# Tuning a nanobody against the McjB C-terminal domain

The target is the microcin J25-processing protein McjB C-terminal domain-containing protein from Pseudomonadota.

Target sequence: MDINAIILKAKLGRTRKDAQVDTCSVFAAALYDFLIDRGIPTKMVTAVKQGLGAWAHSVVEVDGQYYDSLGEFSISIYRERARIHPSVNTDIAYVPDSRAECFEEEFIEMYNFYLRMLNKAAA

Starting nanobody, numbered sequentially along the chain: QVQLQESGGGLVQTGGSLRLSCKASGRPSSIHAMAWSRQAPGKQREFVASIYWRNGETYYSGSVKGRFTVSRDNAKETVYLQMNDLKPEDSAVYYCAAFTFEYVDGEKEAKLYWGRGTQVTVSS

The predicted pose of the binder on its target:
């Protein structure tokens, strides 16, 4: 299965950018369940950046590779996306994700949308 | 549909223990995961612990990790929350939730079901 291609084929429309920030954990949960349903060993993790402009971002890990709503995710890809100056260090660690947002009523509709679009992209 | 019934709440002193139970009925075979959340007066509901049916993996909020344990019975109809070393801050209504996969008009959809809650009160 080409996970990157499926993510990019999924018709997320404007929500693709939302899934980079506010709903990243919801997209990651949908992607996780989509892959588990297909027998692919998968983990949800939180990428944590320390320092100036600190953040947390939910992603999926499969066999040492990370994925988000824009496909493959890595420190180098993050640095390209954020236009980080070459002299600035980036410190990202990966920690287990609790999936807490999956149990929030306000996110269940978005979860179903992401899961549906992933399923359609794989058909 | 899935129906959830919590039990085991009550009054306990600081440092004490309680065990909550949540029994699922209706269509429990549709359950993918179950969780415990809690809500204290004047606060938002917060996640406590979850357990996934497929692999048995468990997750905990930082505030309860090491003190609380979520588990399930062999029939996968009941989930438990063992709460040890209870503190006044743990006083809340504890809600059980079930995350299910169901087919609606031929499409797989996730659904979220909640129990009515059980009160836990930890006294000084």
């Amino acid at each position: 299965m080409d996970i990157n291609a499926i993510i990019l084929k999924a018709k997320l429309g404007r929500t693709r950018k939302d899934a980079q920030v506010d709903t990243c954990s919801v997209f990651a949960a949908a992607l996780y369940d989509f892959l588990i349903d297909r027998g692919i060993p998968t983990k949800m993790v939180t990428a944590v950046k320390q320092g100036l402009g600190a953040w947390a971002h939910s992603v999926v890990e499969v066999d040492g590779q990370y994925y988000d709503s824009l496909g493959e995710f890595s420190i180098s890809i993050y640095r390209e996306r954020a236009r980080i100056h070459p002299s600035v260090n980036t410190d990202i660690a990966y920690v287990p994700d609790s999936r807490a947002e999956c149990f929030e009523e306000e996110f269940i509709e978005m979860y179903n949308f992401y899961l549906r679009m992933l399923n359609k992209a794989a058909a | 549909q899935v129906q959830l019934q919590e039990s085991g709440g009550g009054l306990v002193q600081t440092g004490g223990s309680l065990r909550l139970s949540c029994k699922a009925s209706g269509r429990p075979s549709s359950i993918h995961a179950m969780a415990w959340s809690r809500q204290a007066p004047g606060k938002q509901r917060e996640f406590v612990a979850s357990i996934y049916w497929r692999n048995g993996e468990t997750y905990y909020s930082g505030s309860v990790k090491g003190r609380f344990t979520v588990s399930r019975d062999n029939a996968k109809e009941t989930v438990y929350l063992q709460m040890n070393d209870l503190k006044p801050e743990d006083s809340a209504v504890y809600y059980c939730a079930a995350f299910t996969f169901e087919y609606v008009d031929g499409e797989k959809e996730a659904k979220l079901y909640w129990g009515r809650g059980t009160q836990v009160t930890v006294s000084s």

All structures and outcomes here are computed predictions, not measurements, and real binding may differ.

## Step 1: Tyr52Trp and Phe101Met

Together, the nanobody changes Tyr52Trp and Phe101Met are expected to help greatly. In CDR2, Tyr52 touches and hydrogen-bonds to target Arg99. Tryptophan gives up that bond but spreads across target Arg99, Cys102 and Phe103. In CDR3, Phe101 rests against target Tyr111, whereas methionine only grazes it and Leu115. The broader ring at 52 may explain the gain, though neither change is tested alone. Both enter the current lead.

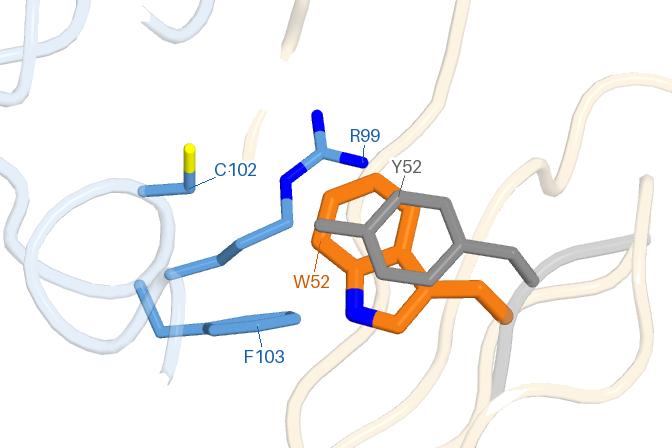
Tyr52Trp beside target Arg99, Cys102 and Phe103, with the old side chain gray, the new one orange and target residues blue. The close-ups each come from a single predicted structure, whose polar contacts are dashed; the text goes by what most predictions agree on, which may be fewer bonds.

## Step 2: Ala33Pro and Tyr59Gln

Combining Ala33Pro with Tyr59Gln is predicted to destabilize the complex severely. In the current lead, Ala33 touches target Phe103 and Tyr59 lies along target Asp97, Ser98 and Arg99. The variant cannot be placed reliably, so its contacts are unknown. Proline may distort CDR1, or glutamine may be a poor substitute for a flat ring. Neither is kept.

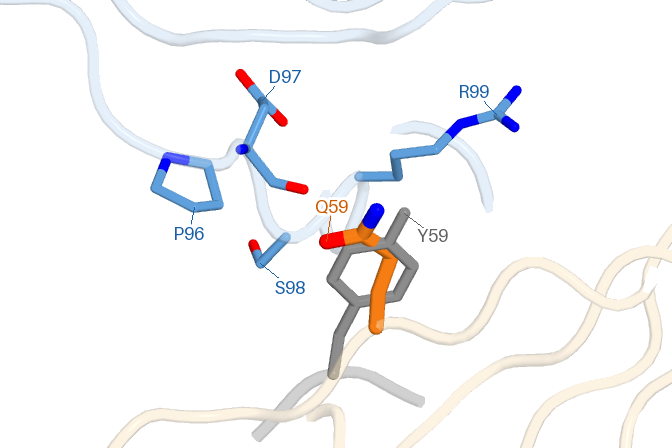
Tyr59Gln beside target Pro96, Asp97, Ser98 and Arg99.

## Step 3: Arg54Ile and Phe99Trp

Arg54Ile and Phe99Trp are expected to help, and both join the current lead. Isoleucine keeps the contact with target Ile36 but loses arginine's salt bridge to Asp37. Trp99 still meets target Cys102, Phe103 and Tyr111, though no longer Ile108. It also hydrogen-bonds to the Cys102 backbone, which a phenylalanine ring, lacking an NH, cannot do.

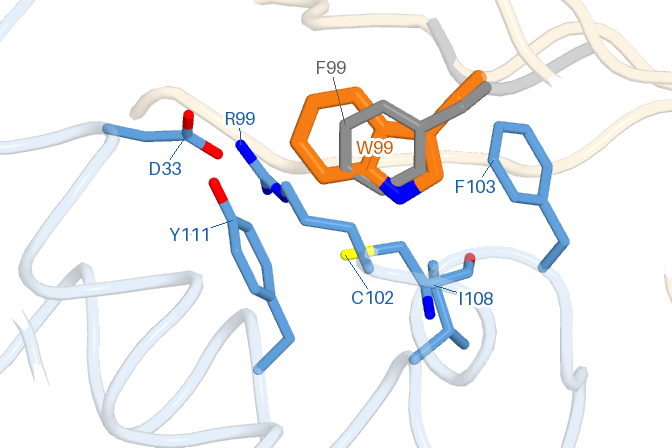
Phe99Trp among target residues including Cys102, Phe103, Ile108 and Tyr111.

## Step 4: Ala35Glu and Tyr59Ser

The pair Ala35Glu and Tyr59Ser is expected to hurt badly and is dropped. Beforehand, Ala35 sits against target Phe103, and Tyr59 against target Asp97 and Ser98. Afterward, no dependable arrangement emerges. A charge beside the nonpolar Phe103 ring could be costly, as could shrinking the side chain that covers the target loop.

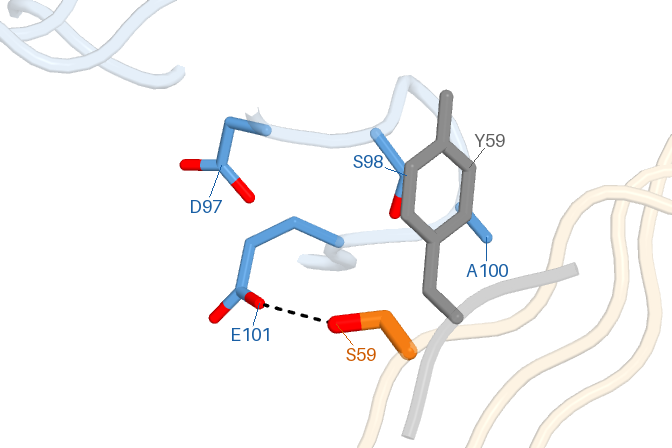
Tyr59Ser near target Asp97, Ser98, Ala100 and Glu101.

## Step 5: Ser50Gly and Ala110Asp

With Ser50Gly and Ala110Asp, the complex is predicted to be much less stable, so the current lead stands. Ser50 touches target Phe103, while Ala110 nestles against target Ile108 and Tyr111 and makes a backbone hydrogen bond to Asn112. The variant's placement is uncertain. Aspartate plausibly fits poorly against that nonpolar stretch of helix, and glycine removes a side chain bordering Phe103.

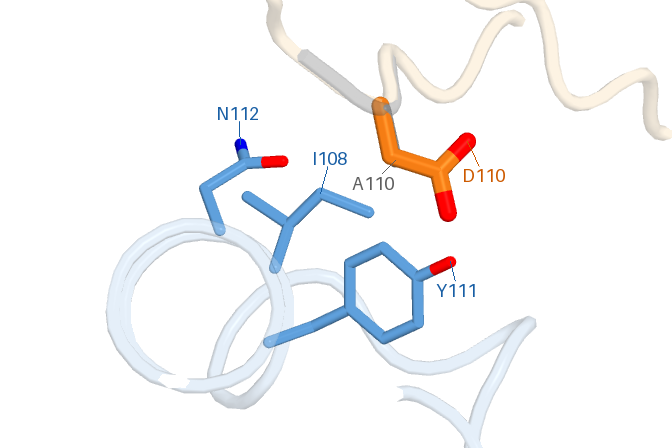
Ala110Asp, overlaid on the earlier design's pose, with target Ile108, Tyr111 and Asn112.

## Step 6: Ala110Phe

On its own, Ala110Phe is expected to hurt. Phenylalanine preserves alanine's contacts with the target helix and adds Leu115. Elsewhere, binder His32 gains a hydrogen bond to target Asp33, while binder Glu109 loses touch with target Asn112. These contacts do not clearly explain the setback, although the bulky ring may displace CDR3. Alanine stays.

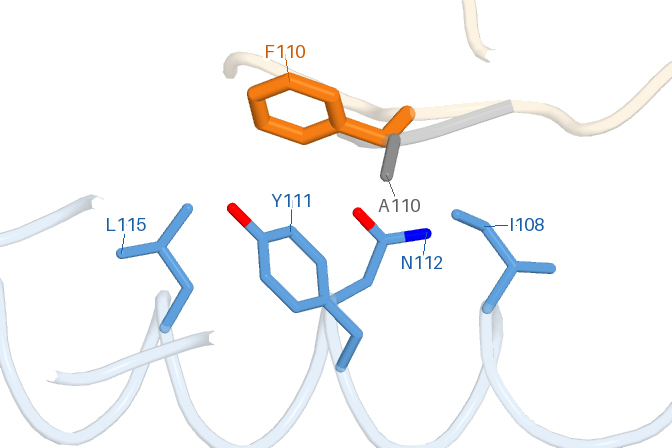
Ala110Phe beside target Ile108, Tyr111, Asn112 and Leu115.

## Step 7: Glu107Asp and Leu112Arg

Glu107Asp plus Leu112Arg is predicted to destabilize the complex sharply. Glu107 leans on target Arg116, which the shorter aspartate scarcely reaches. Leu112 touches target Phe103 and Glu105, whereas arginine hydrogen-bonds to the target backbone at Cys102, Glu104 and Glu105. Arginine still meets Phe103, but binder Phe47 and Ser50 no longer do. The new bonds may not repay that rearranged packing, and both changes are discarded.

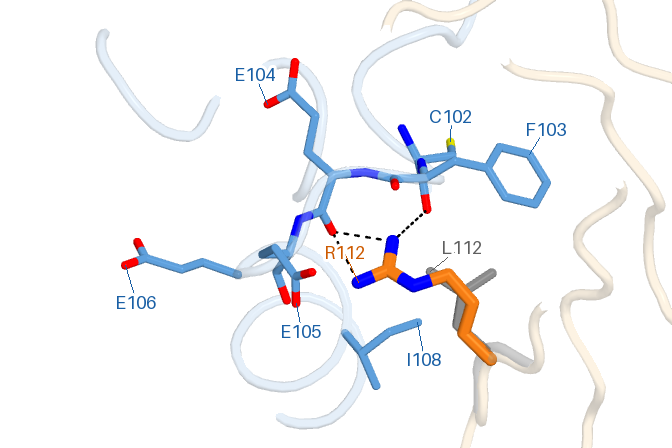
Leu112Arg with target Cys102 through Glu106 and Ile108.

## Step 8: Asn55Ser and Glu109Gly

Making Asn55Ser and Glu109Gly is expected to hurt, and neither carries forward. Asn55 only brushes target Tyr32, and serine finds no consistent partner. Glu109 lies against target Asn112, a contact that glycine nearly erases. Lost surface or a floppier CDR3 could be responsible.

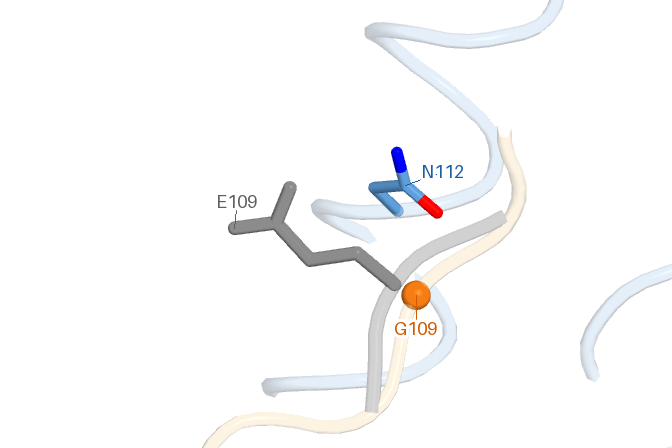
Glu109Gly next to target Asn112.

## Step 9: Trp99Phe

The reversal Trp99Phe is predicted to destabilize the complex. Phenylalanine still touches target Cys102, Phe103 and Tyr111 and regains Ile108, but the hydrogen bond to the Cys102 backbone disappears. Binder Glu107 also leaves target Arg116. Because Ile54 is unchanged, this isolates a predicted benefit of tryptophan, probably from its larger ring, its NH or both. Trp99 remains.

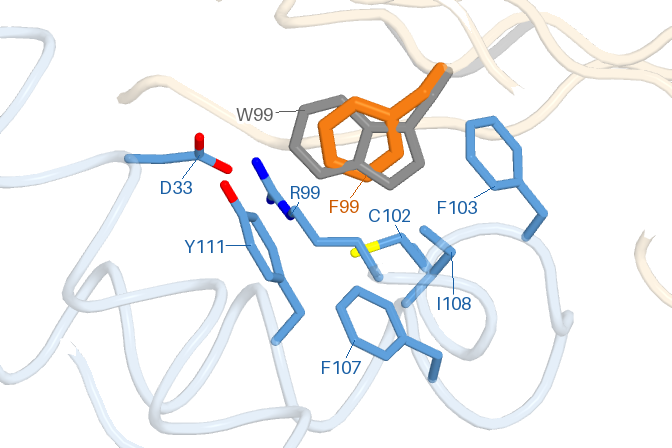
Trp99Phe amid target residues including Cys102, Phe103, Phe107, Ile108 and Tyr111.

## Step 10: Trp52Phe and Leu112Gln

Trp52Phe and Leu112Gln are expected to hurt considerably. The smaller ring at 52 keeps target Arg99 and Phe103 but loses Cys102. Glutamine trades leucine's packing against target Phe103 and Glu105 for a hydrogen bond to the Phe103 backbone. As in step 7, a polar replacement at 112 accompanies a large setback, though its partner change may share the blame. The current lead is unchanged.

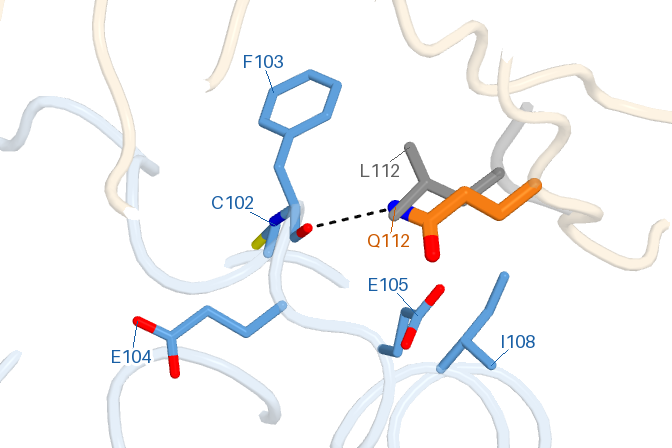
Leu112Gln near target Cys102 through Glu105 and Ile108.

## Step 11: Trp52Thr and Ala110Arg

For Trp52Thr with Ala110Arg, the prediction is strong destabilization, and the pair is set aside. There is no trustworthy structure from which to read new contacts. Threonine is probably too small to span target Arg99, Cys102 and Phe103 as tryptophan does, and arginine may crowd target Ile108 and Tyr111, where alanine sits.

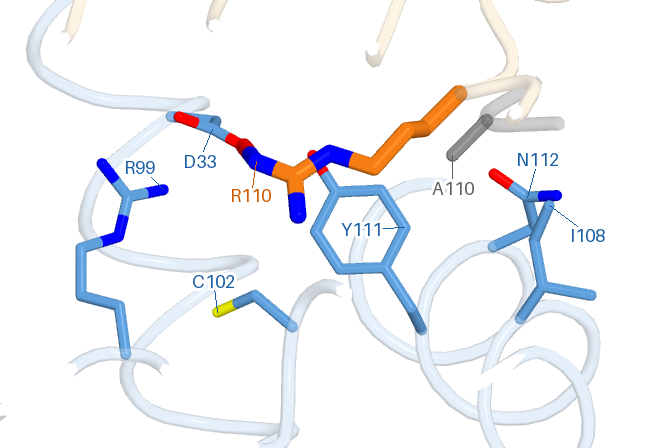
Ala110Arg with target residues including Ile108, Tyr111 and Asn112.

## Step 12: Trp52Glu and Glu109Trp

Trp52Glu and Glu109Trp are expected to make little difference, so neither is adopted. Glu52 exchanges tryptophan's packing for a salt bridge with target Arg99 and contact with Tyr32, but approaches the like-charged Asp33. Trp109 touches target Asn112, just as glutamate does. Binder His32 gains contacts with target Asp33 and Asp37, while binder Phe47 and Ser50 lose target Phe103. Gains and losses seem to cancel, suggesting that position 52 need not always be aromatic.

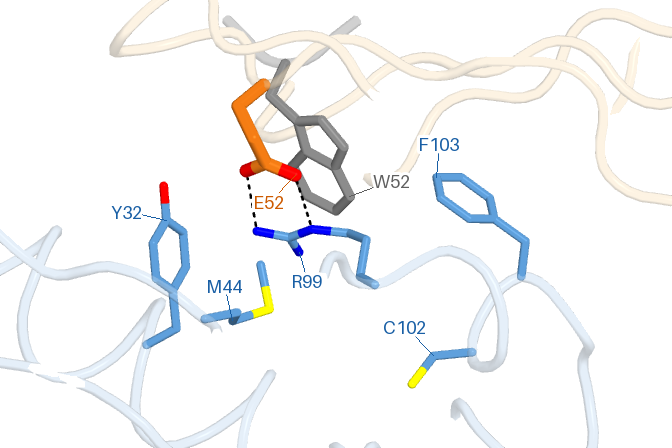
Trp52Glu among target Tyr32, Met44, Arg99, Cys102 and Phe103.

## Step 13: Ala110Gly

Ala110Gly is predicted to stabilize the complex and enters the current lead. Glycine loses alanine's contacts with target Ile108 and Tyr111 but keeps the backbone hydrogen bond to Asn112. Elsewhere, binder His32 hydrogen-bonds to target Asp33, binder Ala33 meets target Phe103, and framework Arg45 forms a salt bridge with target Glu104. Binder Phe47 and Tyr59 give up some contact. Removing the methyl group may let the nanobody settle differently, which fits the poor showing of larger residues here.

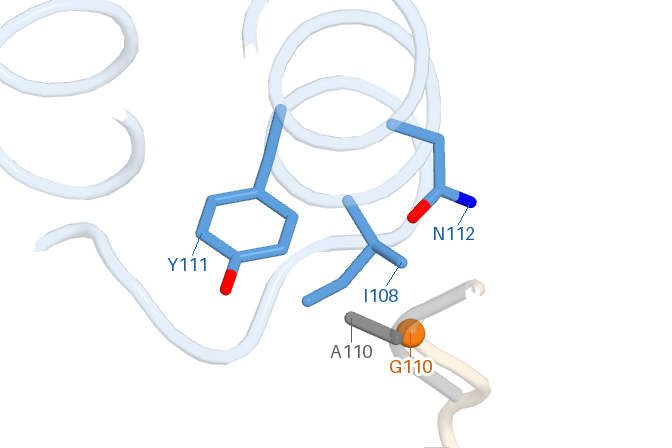
Ala110Gly beside target Ile108, Tyr111 and Asn112.

## Step 14: Trp99Phe and Lys108Pro

Pairing Trp99Phe with Lys108Pro is expected to hurt greatly, and both are rejected. In the current lead, Trp99 touches target Cys102, Phe103, Phe107, Ile108 and Tyr111, now without its earlier hydrogen bond. Phenylalanine loses Cys102 and Phe107. Proline touches target Leu115 but sacrifices lysine's salt bridge to Asp37, and the new His32 and Arg45 interactions vanish from the binder. Step 9 already counts against phenylalanine, and proline may compound the damage.

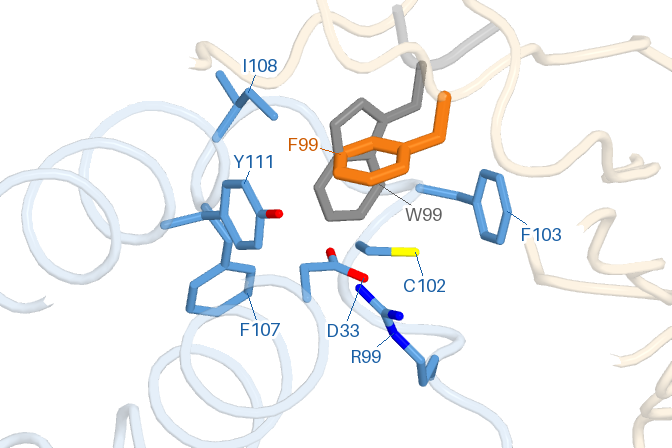
Trp99Phe with target residues including Cys102, Phe103, Phe107, Ile108 and Tyr111.

## Step 15: Lys108Phe and Gly110His

Lys108Phe and Gly110His are predicted to destabilize the complex heavily, so neither is retained. The variant has no reliable placement. Phenylalanine cannot reproduce lysine's salt bridge to target Asp37, and histidine adds bulk where glycine's backbone bonds to target Asn112. Either could upset the fit.

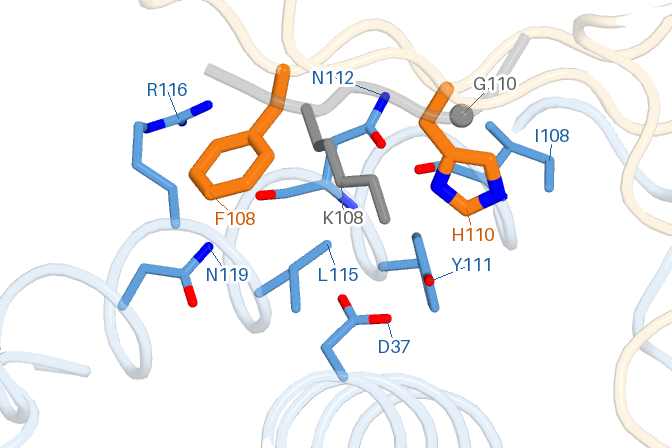
Gly110His and Lys108Phe, overlaid on the earlier design's pose, near target Asp37, Tyr111, Asn112 and Leu115.

## What this target wants from a binder

The best design comes from step 13 and carries Tyr52Trp, Arg54Ile, Phe99Trp, Phe101Met and Ala110Gly. Its interface is confidently modelled, and the complex is predicted to be far more stable than the starting one.

Final sequence: QVQLQESGGGLVQTGGSLRLSCKASGRPSSIHAMAWSRQAPGKQREFVASIWWINGETYYSGSVKGRFTVSRDNAKETVYLQMNDLKPEDSAVYYCAAWTMEYVDGEKEGKLYWGRGTQVTVSS

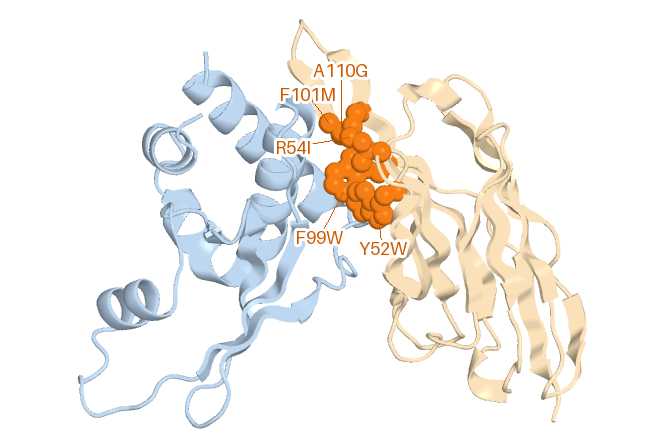
The final complex, with the target pale blue, the binder pale orange and side chains that differ from the start as orange spheres.

The predictions favor a largely nonpolar enclosure for target Phe103, built from the binder's small Ala33, Ala35 and Ser50 and larger Trp52, Trp99 and Leu112. Single changes give the clearest support to tryptophan at 99, which spans the target's loop and helix, and to glycine at 110, whose backbone bonds to target Asn112.

Paired changes give more tentative support to tryptophan at 52, tyrosine at 59 along the target loop, leucine at 112, and a positive charge at 108 opposite target Asp37. Glutamate at 52 appears tolerable alongside Trp109.

The predictions disfavor bulk at 110 and, less certainly, polar replacements at 112, charge at 35 and proline at 33 or 108. They do not reward extra contacts or hydrogen bonds automatically, so judge each change by what it does to the whole interface.